Mutating a minibinder against a DUF488 domain-containing protein

Target sequence: MNIKLKRTYDAPEANDGYRVLVDRLWPRGIKKENLHADEWAKTIAPTTECRKTFNHDPERFDSFVSTYTAELNSNPDAETFVEQLKKLDLTTVTLLFSDKDTKYNNAVVLKKWLESKLK

Starting binder: MLEGLSEEEVRQIRRFGERNYPNLSPRHRAIFERFLAEARRQYGDLPPAPASADPNATARAFRRLLASQ

All structures and binding effects described here are computed, and none has been measured.

The first candidate, T58K, ranks better than the starting binder. Position 58 lies in the binder's third helix, where threonine only grazes target D38. Lysine brushes both A37 and D38 of that loop without forming a salt bridge. A positive charge near the aspartate may help, though contacts this light explain little. T58K is carried forward into the parent sequence, the best design so far.

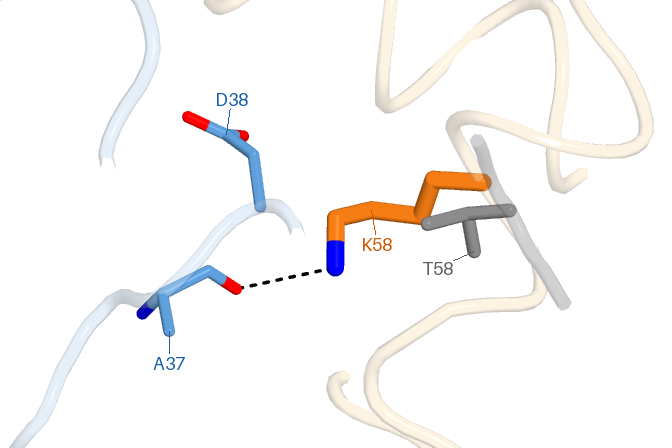
T58K beside target A37 and D38, with the old side chain in gray, the new one in orange and target residues in blue. Each close-up shows one of several predicted models, with close polar atoms joined by dashes; a bond that most other predictions lack is treated as absent in the text.

A59T+R63L comes out ahead in the prediction and becomes the parent sequence. Both positions are in helix 3. Alanine 59 rests against Y18 on a target strand, and threonine keeps that contact while adding a hydrogen bond to it. Leucine 63 gives up the arginine's hydrogen bond to target Q84 but still packs against Q84 and L88, a helical patch that plausibly suits a nonpolar partner. Binder K58 also settles against D38. Either mutation could account for the gain.

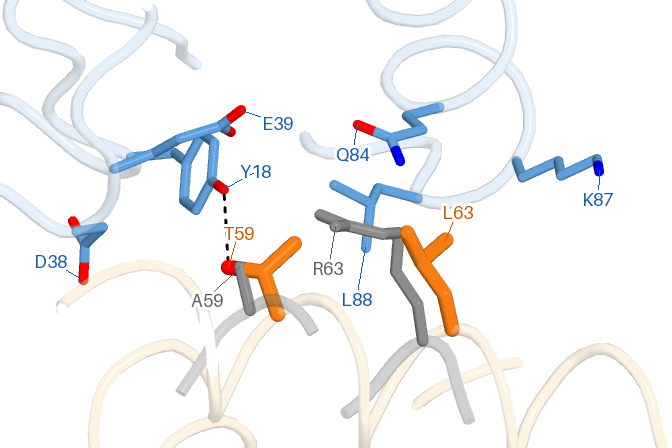
A59T and R63L with target Y18, D38, E39, Q84, K87 and L88.

R19A+F62N ranks far worse and is dropped. In the parent sequence, binder R19 in helix 1 forms a salt bridge with target D38 and hydrogen-bonds to the H36 backbone, despite lying near the target's own R19. Binder F62 in helix 3 just reaches target L88. The candidate cannot be placed reliably on the target, so there are no new contacts to read. Alanine cannot make the arginine's polar contacts, but replacing an aromatic ring with asparagine could also unsettle the binder's fold.

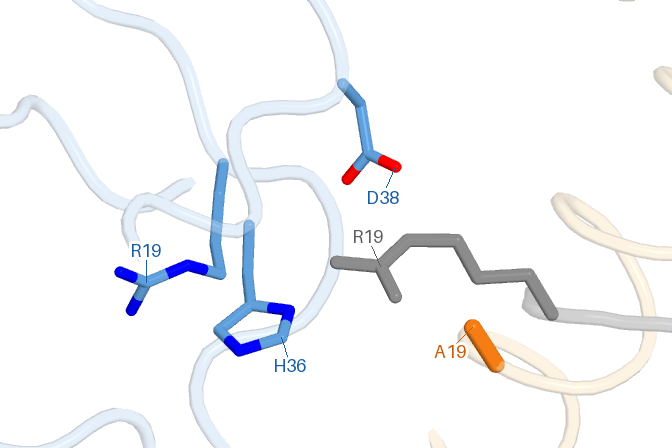
R19A with target R19, H36 and D38.

K58E+L63R is expected to be a much weaker binder, and the parent sequence stands. Glutamate 58 loses the lysine's contact with target D38, as one might expect of two acids. The restored arginine 63 still packs against Q84 and L88 and forms a salt bridge with target E39. Meanwhile, binder F16 leaves L88 and binder R19 loses its bond to H36. Charge repulsion is a reasonable suspect, though the reversion at 63 may contribute.

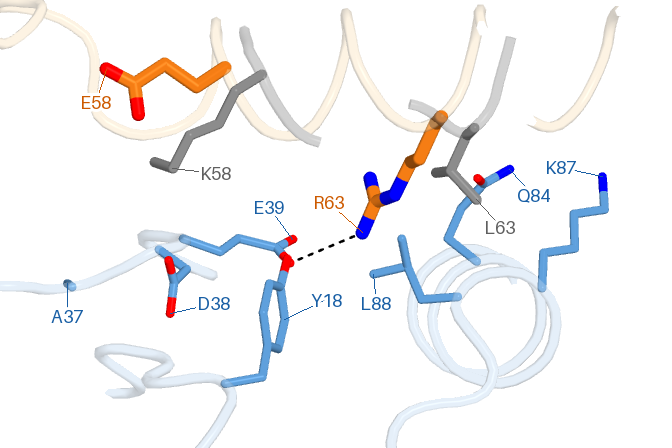
K58E and L63R among target residues including D38, E39, Q84 and L88.

With R19F+L63Q, the ranking hardly moves and neither mutation is kept. Phenylalanine 19 finds no lasting partner in place of the arginine's, glutamine 63 only skims target Q84 and L88, and binder F16 loses L88. New packing elsewhere may compensate: binder N23 meets target G17, A51 meets E33, and P55 meets A37. The R19 salt bridge is evidently dispensable in this combination, which cautions against blaming the earlier drop on its loss alone.

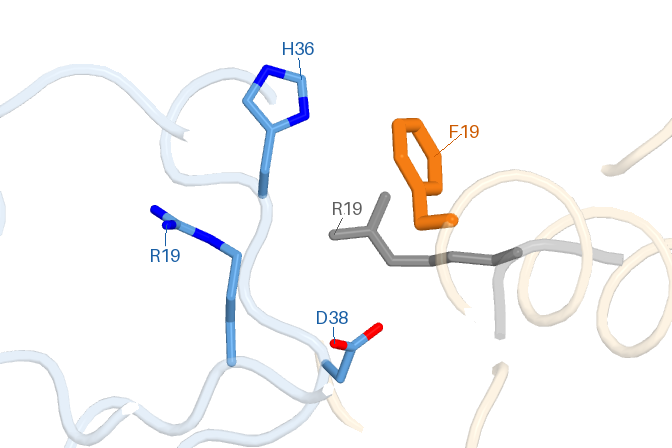
R19F next to target R19, H36 and D38.

N23D+L66Y falls far behind in the prediction and is set aside. Binder N23, in helix 1, packs against target L90 and T91, pairs backbone to backbone with T91, and hydrogen-bonds to the backbone of T91 and T92. Binder L66, in helix 3, lies against L88. No dependable complex emerges for the candidate. Aspartate lacks the asparagine side chain's hydrogen-bond donor and would bring a charge close to the target backbone, although the bulkier tyrosine at 66 could also be responsible.

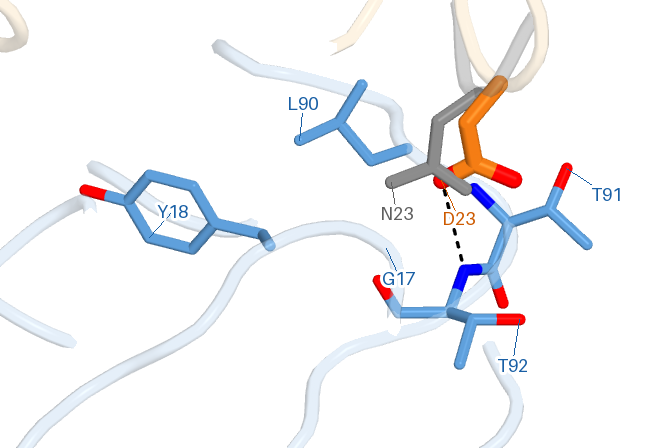
N23D with target G17, Y18, L90, T91 and T92.

N20Y, on its own, ranks far worse and is discarded. The asparagine in helix 1 makes only glancing contact with target G17, Y18 and D38, yet with tyrosine the binder's placement becomes uncertain. Perhaps there is no room for a ring here. A lightly engaged position is not necessarily free to change.

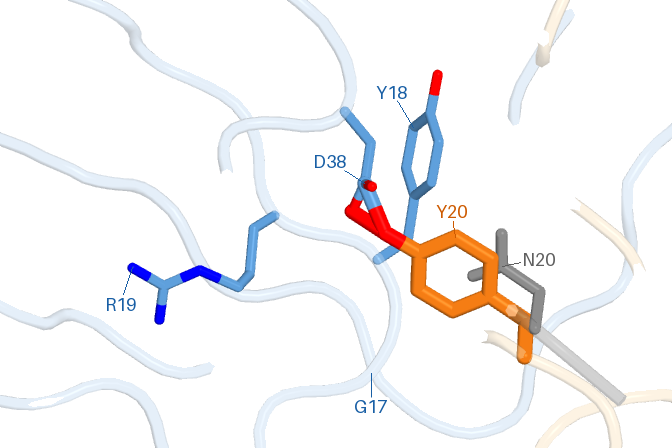
N20Y beside target G17, Y18, R19 and D38.

For K58P+T59E, the prediction is a much weaker binder, so the parent sequence is unchanged. Proline 58 loses contact with target D38 and, lacking a backbone NH, may disturb helix 3. Glutamate 59 preserves the threonine's hydrogen bond to Y18 and packs against L88, but trades away the Y18 packing and brings a negative charge near target E39. Binder R19 also packs less closely with D38. Helix strain and repulsion are both plausible, and this pair cannot separate them.

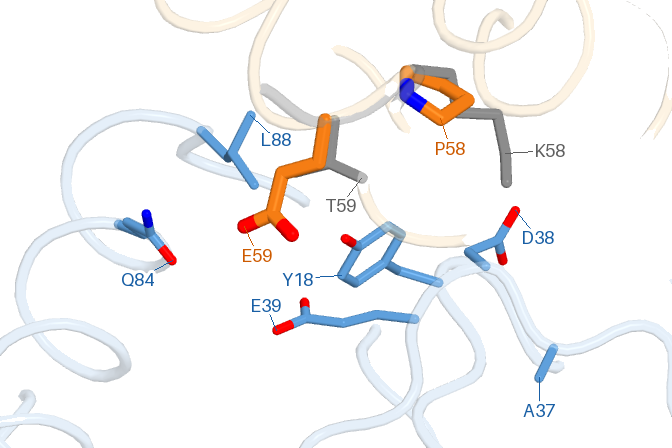
K58P and T59E with target residues including Y18, D38, E39 and L88.

H28R+L46I ranks about level with the parent sequence and is not adopted. In helix 2, histidine 28 packs against target L88 and hydrogen-bonds to its backbone. Arginine instead bonds to the K87 backbone and lies against D89, which also gains a hydrogen bond from binder S25. Loop position 46 has no stable target contact with either side chain. One set of contacts around the end of the target helix seems to substitute for another.

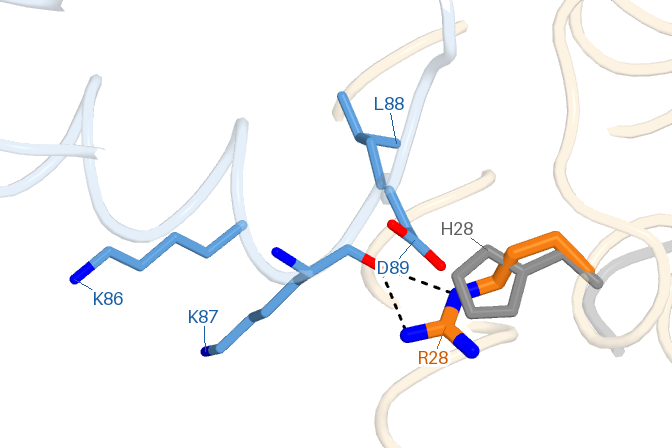
H28R with target K86, K87, L88 and D89.

A53M leaves the ranking essentially unchanged and is not retained. Alanine and methionine at this binder loop position both just brush target K32. The longer side chain apparently finds nothing more to pack against.

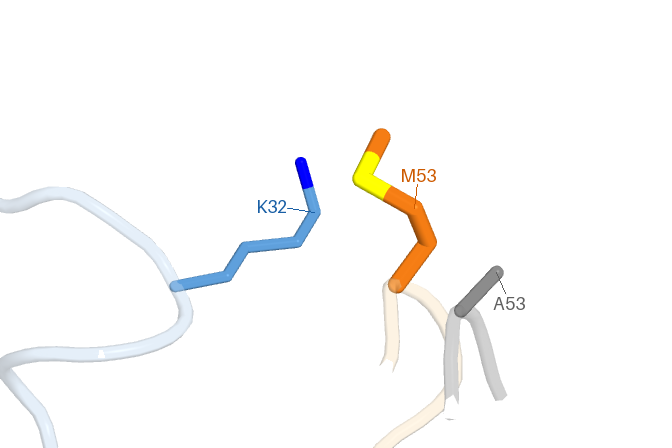
A53M near target K32.

N23Y is expected to be a weaker binder and goes no further. The backbone pairing with target T91 survives, but the asparagine's other bonds to T91 and T92 disappear, along with its packing against L90 and T91. Tyrosine turns to target G17 and hydrogen-bonds to the A14 backbone. Binder R19 switches from H36 to G17, and binder L66 loses L88. This single mutation suggests that the small amide fits the site better than a ring does, even one that finds new partners.

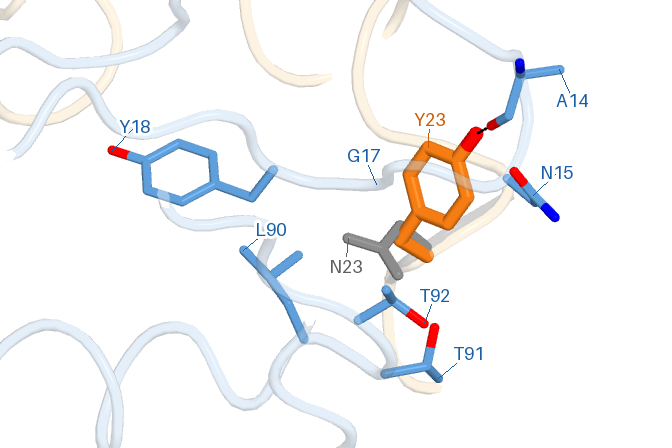
N23Y with target residues including A14, G17, L90, T91 and T92.

R19I+F62Y comes out behind in the prediction, leaving the parent sequence in place. Isoleucine 19 only grazes target D38, without the arginine's salt bridge or its bond to H36. Tyrosine 62 packs against L88 more fully than phenylalanine does, while binder F16 loses that contact. Since the R19F candidate holds its rank without arginine, the cost may lie in isoleucine's branched shape within a helix, or in the change at 62.

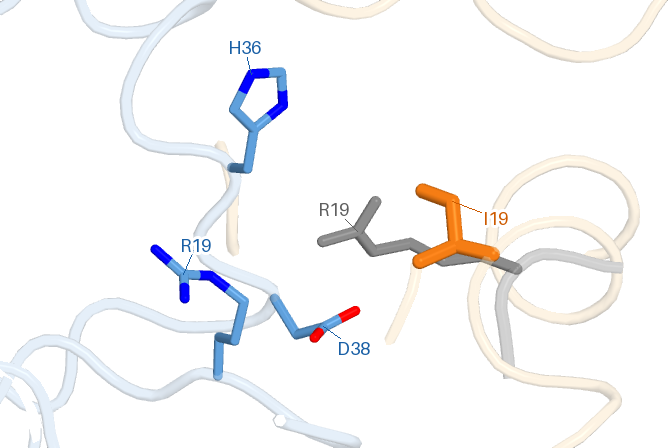
R19I with target R19, H36 and D38.

N56E ranks better and joins the parent sequence. Like the asparagine, this helix 3 glutamate packs against target E39 and hydrogen-bonds to the W40 backbone. It also puts a negative charge beside E39, so its own contacts do not explain the improvement. The benefit may come from a shift across the interface: binder K58 now forms a salt bridge with D38, T59 packs against L88, and binder R19 bonds to the backbone of G17 instead of H36. Binder L66 loosens its contact with L88.

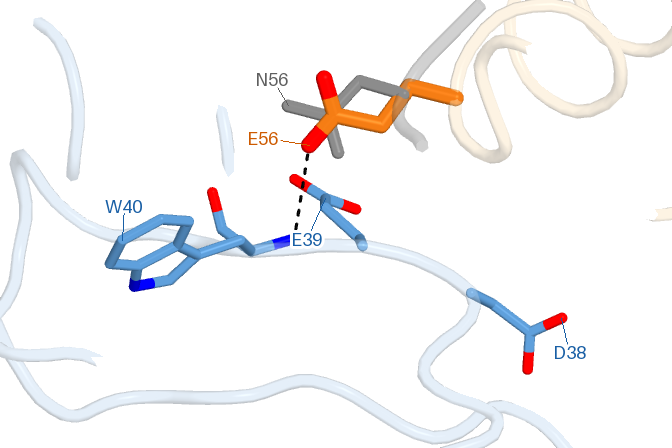
N56E with target D38, E39 and W40.

F16Y+E56A ranks far worse and is rejected. Phenylalanine 16 in helix 1 spans target Y18 and L88, whereas tyrosine keeps only Y18. Alanine 56 loses the bond to the W40 backbone and merely brushes D38 and E39, and binder R19 returns from G17 to H36. Either mutation could matter, although F16 also loses L88 in the R19F+L63Q candidate with no net penalty, which casts some suspicion on the missing W40 bond.

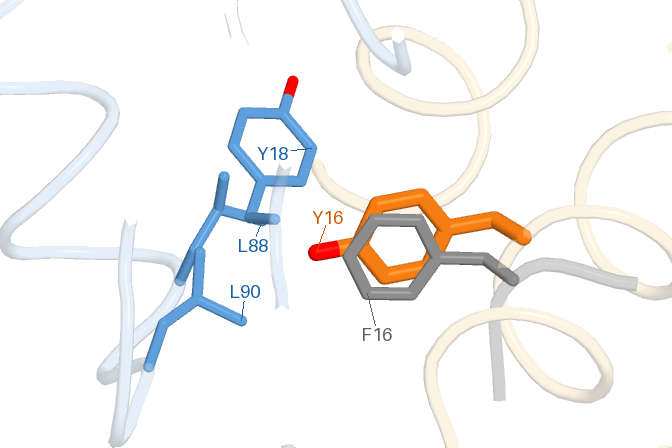
F16Y with target Y18, L88 and L90.

The prediction for K58Y is much the same as for the parent sequence, so lysine stays. Tyrosine gives up the salt bridge with target D38 and makes no persistent contact, while binder P55 comes to rest against D38. That packing may offset the loss, or the bridge may contribute little. A positive charge is not required at 58 in this background.

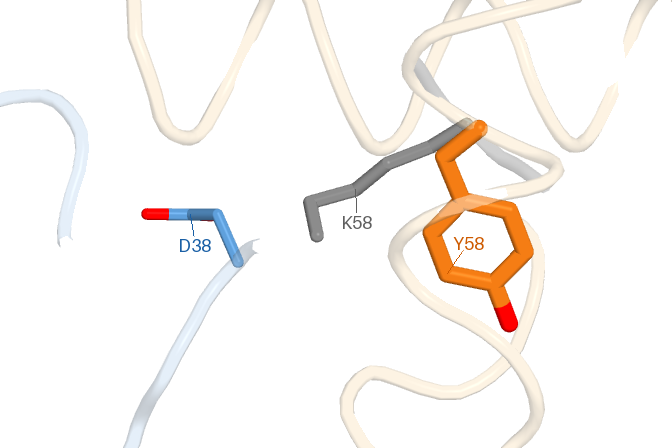
K58Y near target D38.

L66R comes out behind the parent sequence and is not kept. Leucine only lightly touches target K87 and L88. Arginine gains a hydrogen bond to the K87 backbone, but binder F16 loses its packing against Y18. The new bond may not repay that loss, or the cost of another positive charge near a lysine.

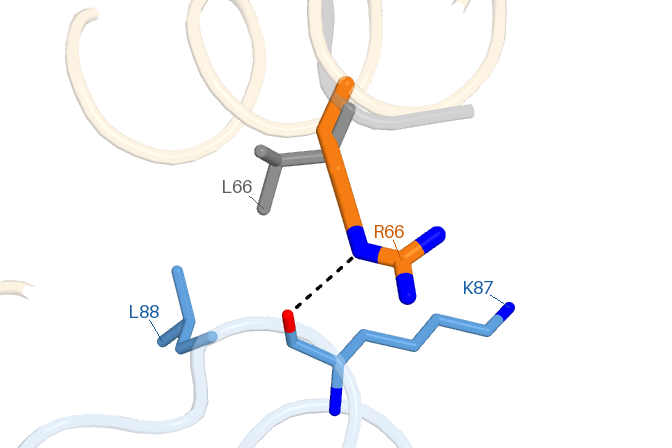
L66R with target K87 and L88.

The best design overall carries N56E+T58K+A59T+R63L, all in helix 3. It ranks far better than the starting binder, and its interface is predicted with confidence.

Final binder: MLEGLSEEEVRQIRRFGERNYPNLSPRHRAIFERFLAEARRQYGDLPPAPASADPEAKTRAFLRLLASQ

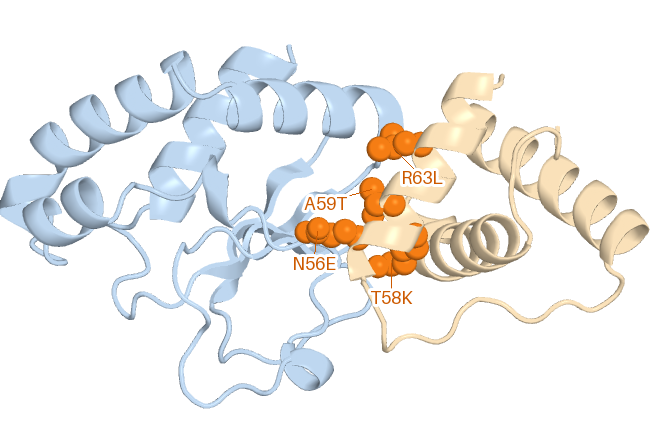
The final complex, with the target in pale blue, the binder in pale orange and the side chains that differ from the start as orange spheres.

The predictions favor a binder that covers target Y18 and L88 with mostly nonpolar side chains and places hydrogen bonds on the nearby backbone. Binder F16 spans those residues, T59 bonds to Y18 while packing against L88, and L63 covers Q84, K87 and L88. Asparagine is preferred at 23, against the backbone of target T91 and T92, and glutamate at 56, where it reaches the W40 backbone despite the neighboring E39. Position 28 appears to accept either histidine or arginine as a donor to the target backbone. Binder R19 and K58 complement target D38, although each can be replaced without loss in at least one candidate.

The predictions disfavor tyrosine at binder positions 20 and 23, and arginine at 66. Acids at 23, 58 or 59, proline at 58, alanine or isoleucine at 19, asparagine or tyrosine at 62, tyrosine at 16 or 66, and alanine at 56 also deserve caution, though each appears only alongside another mutation.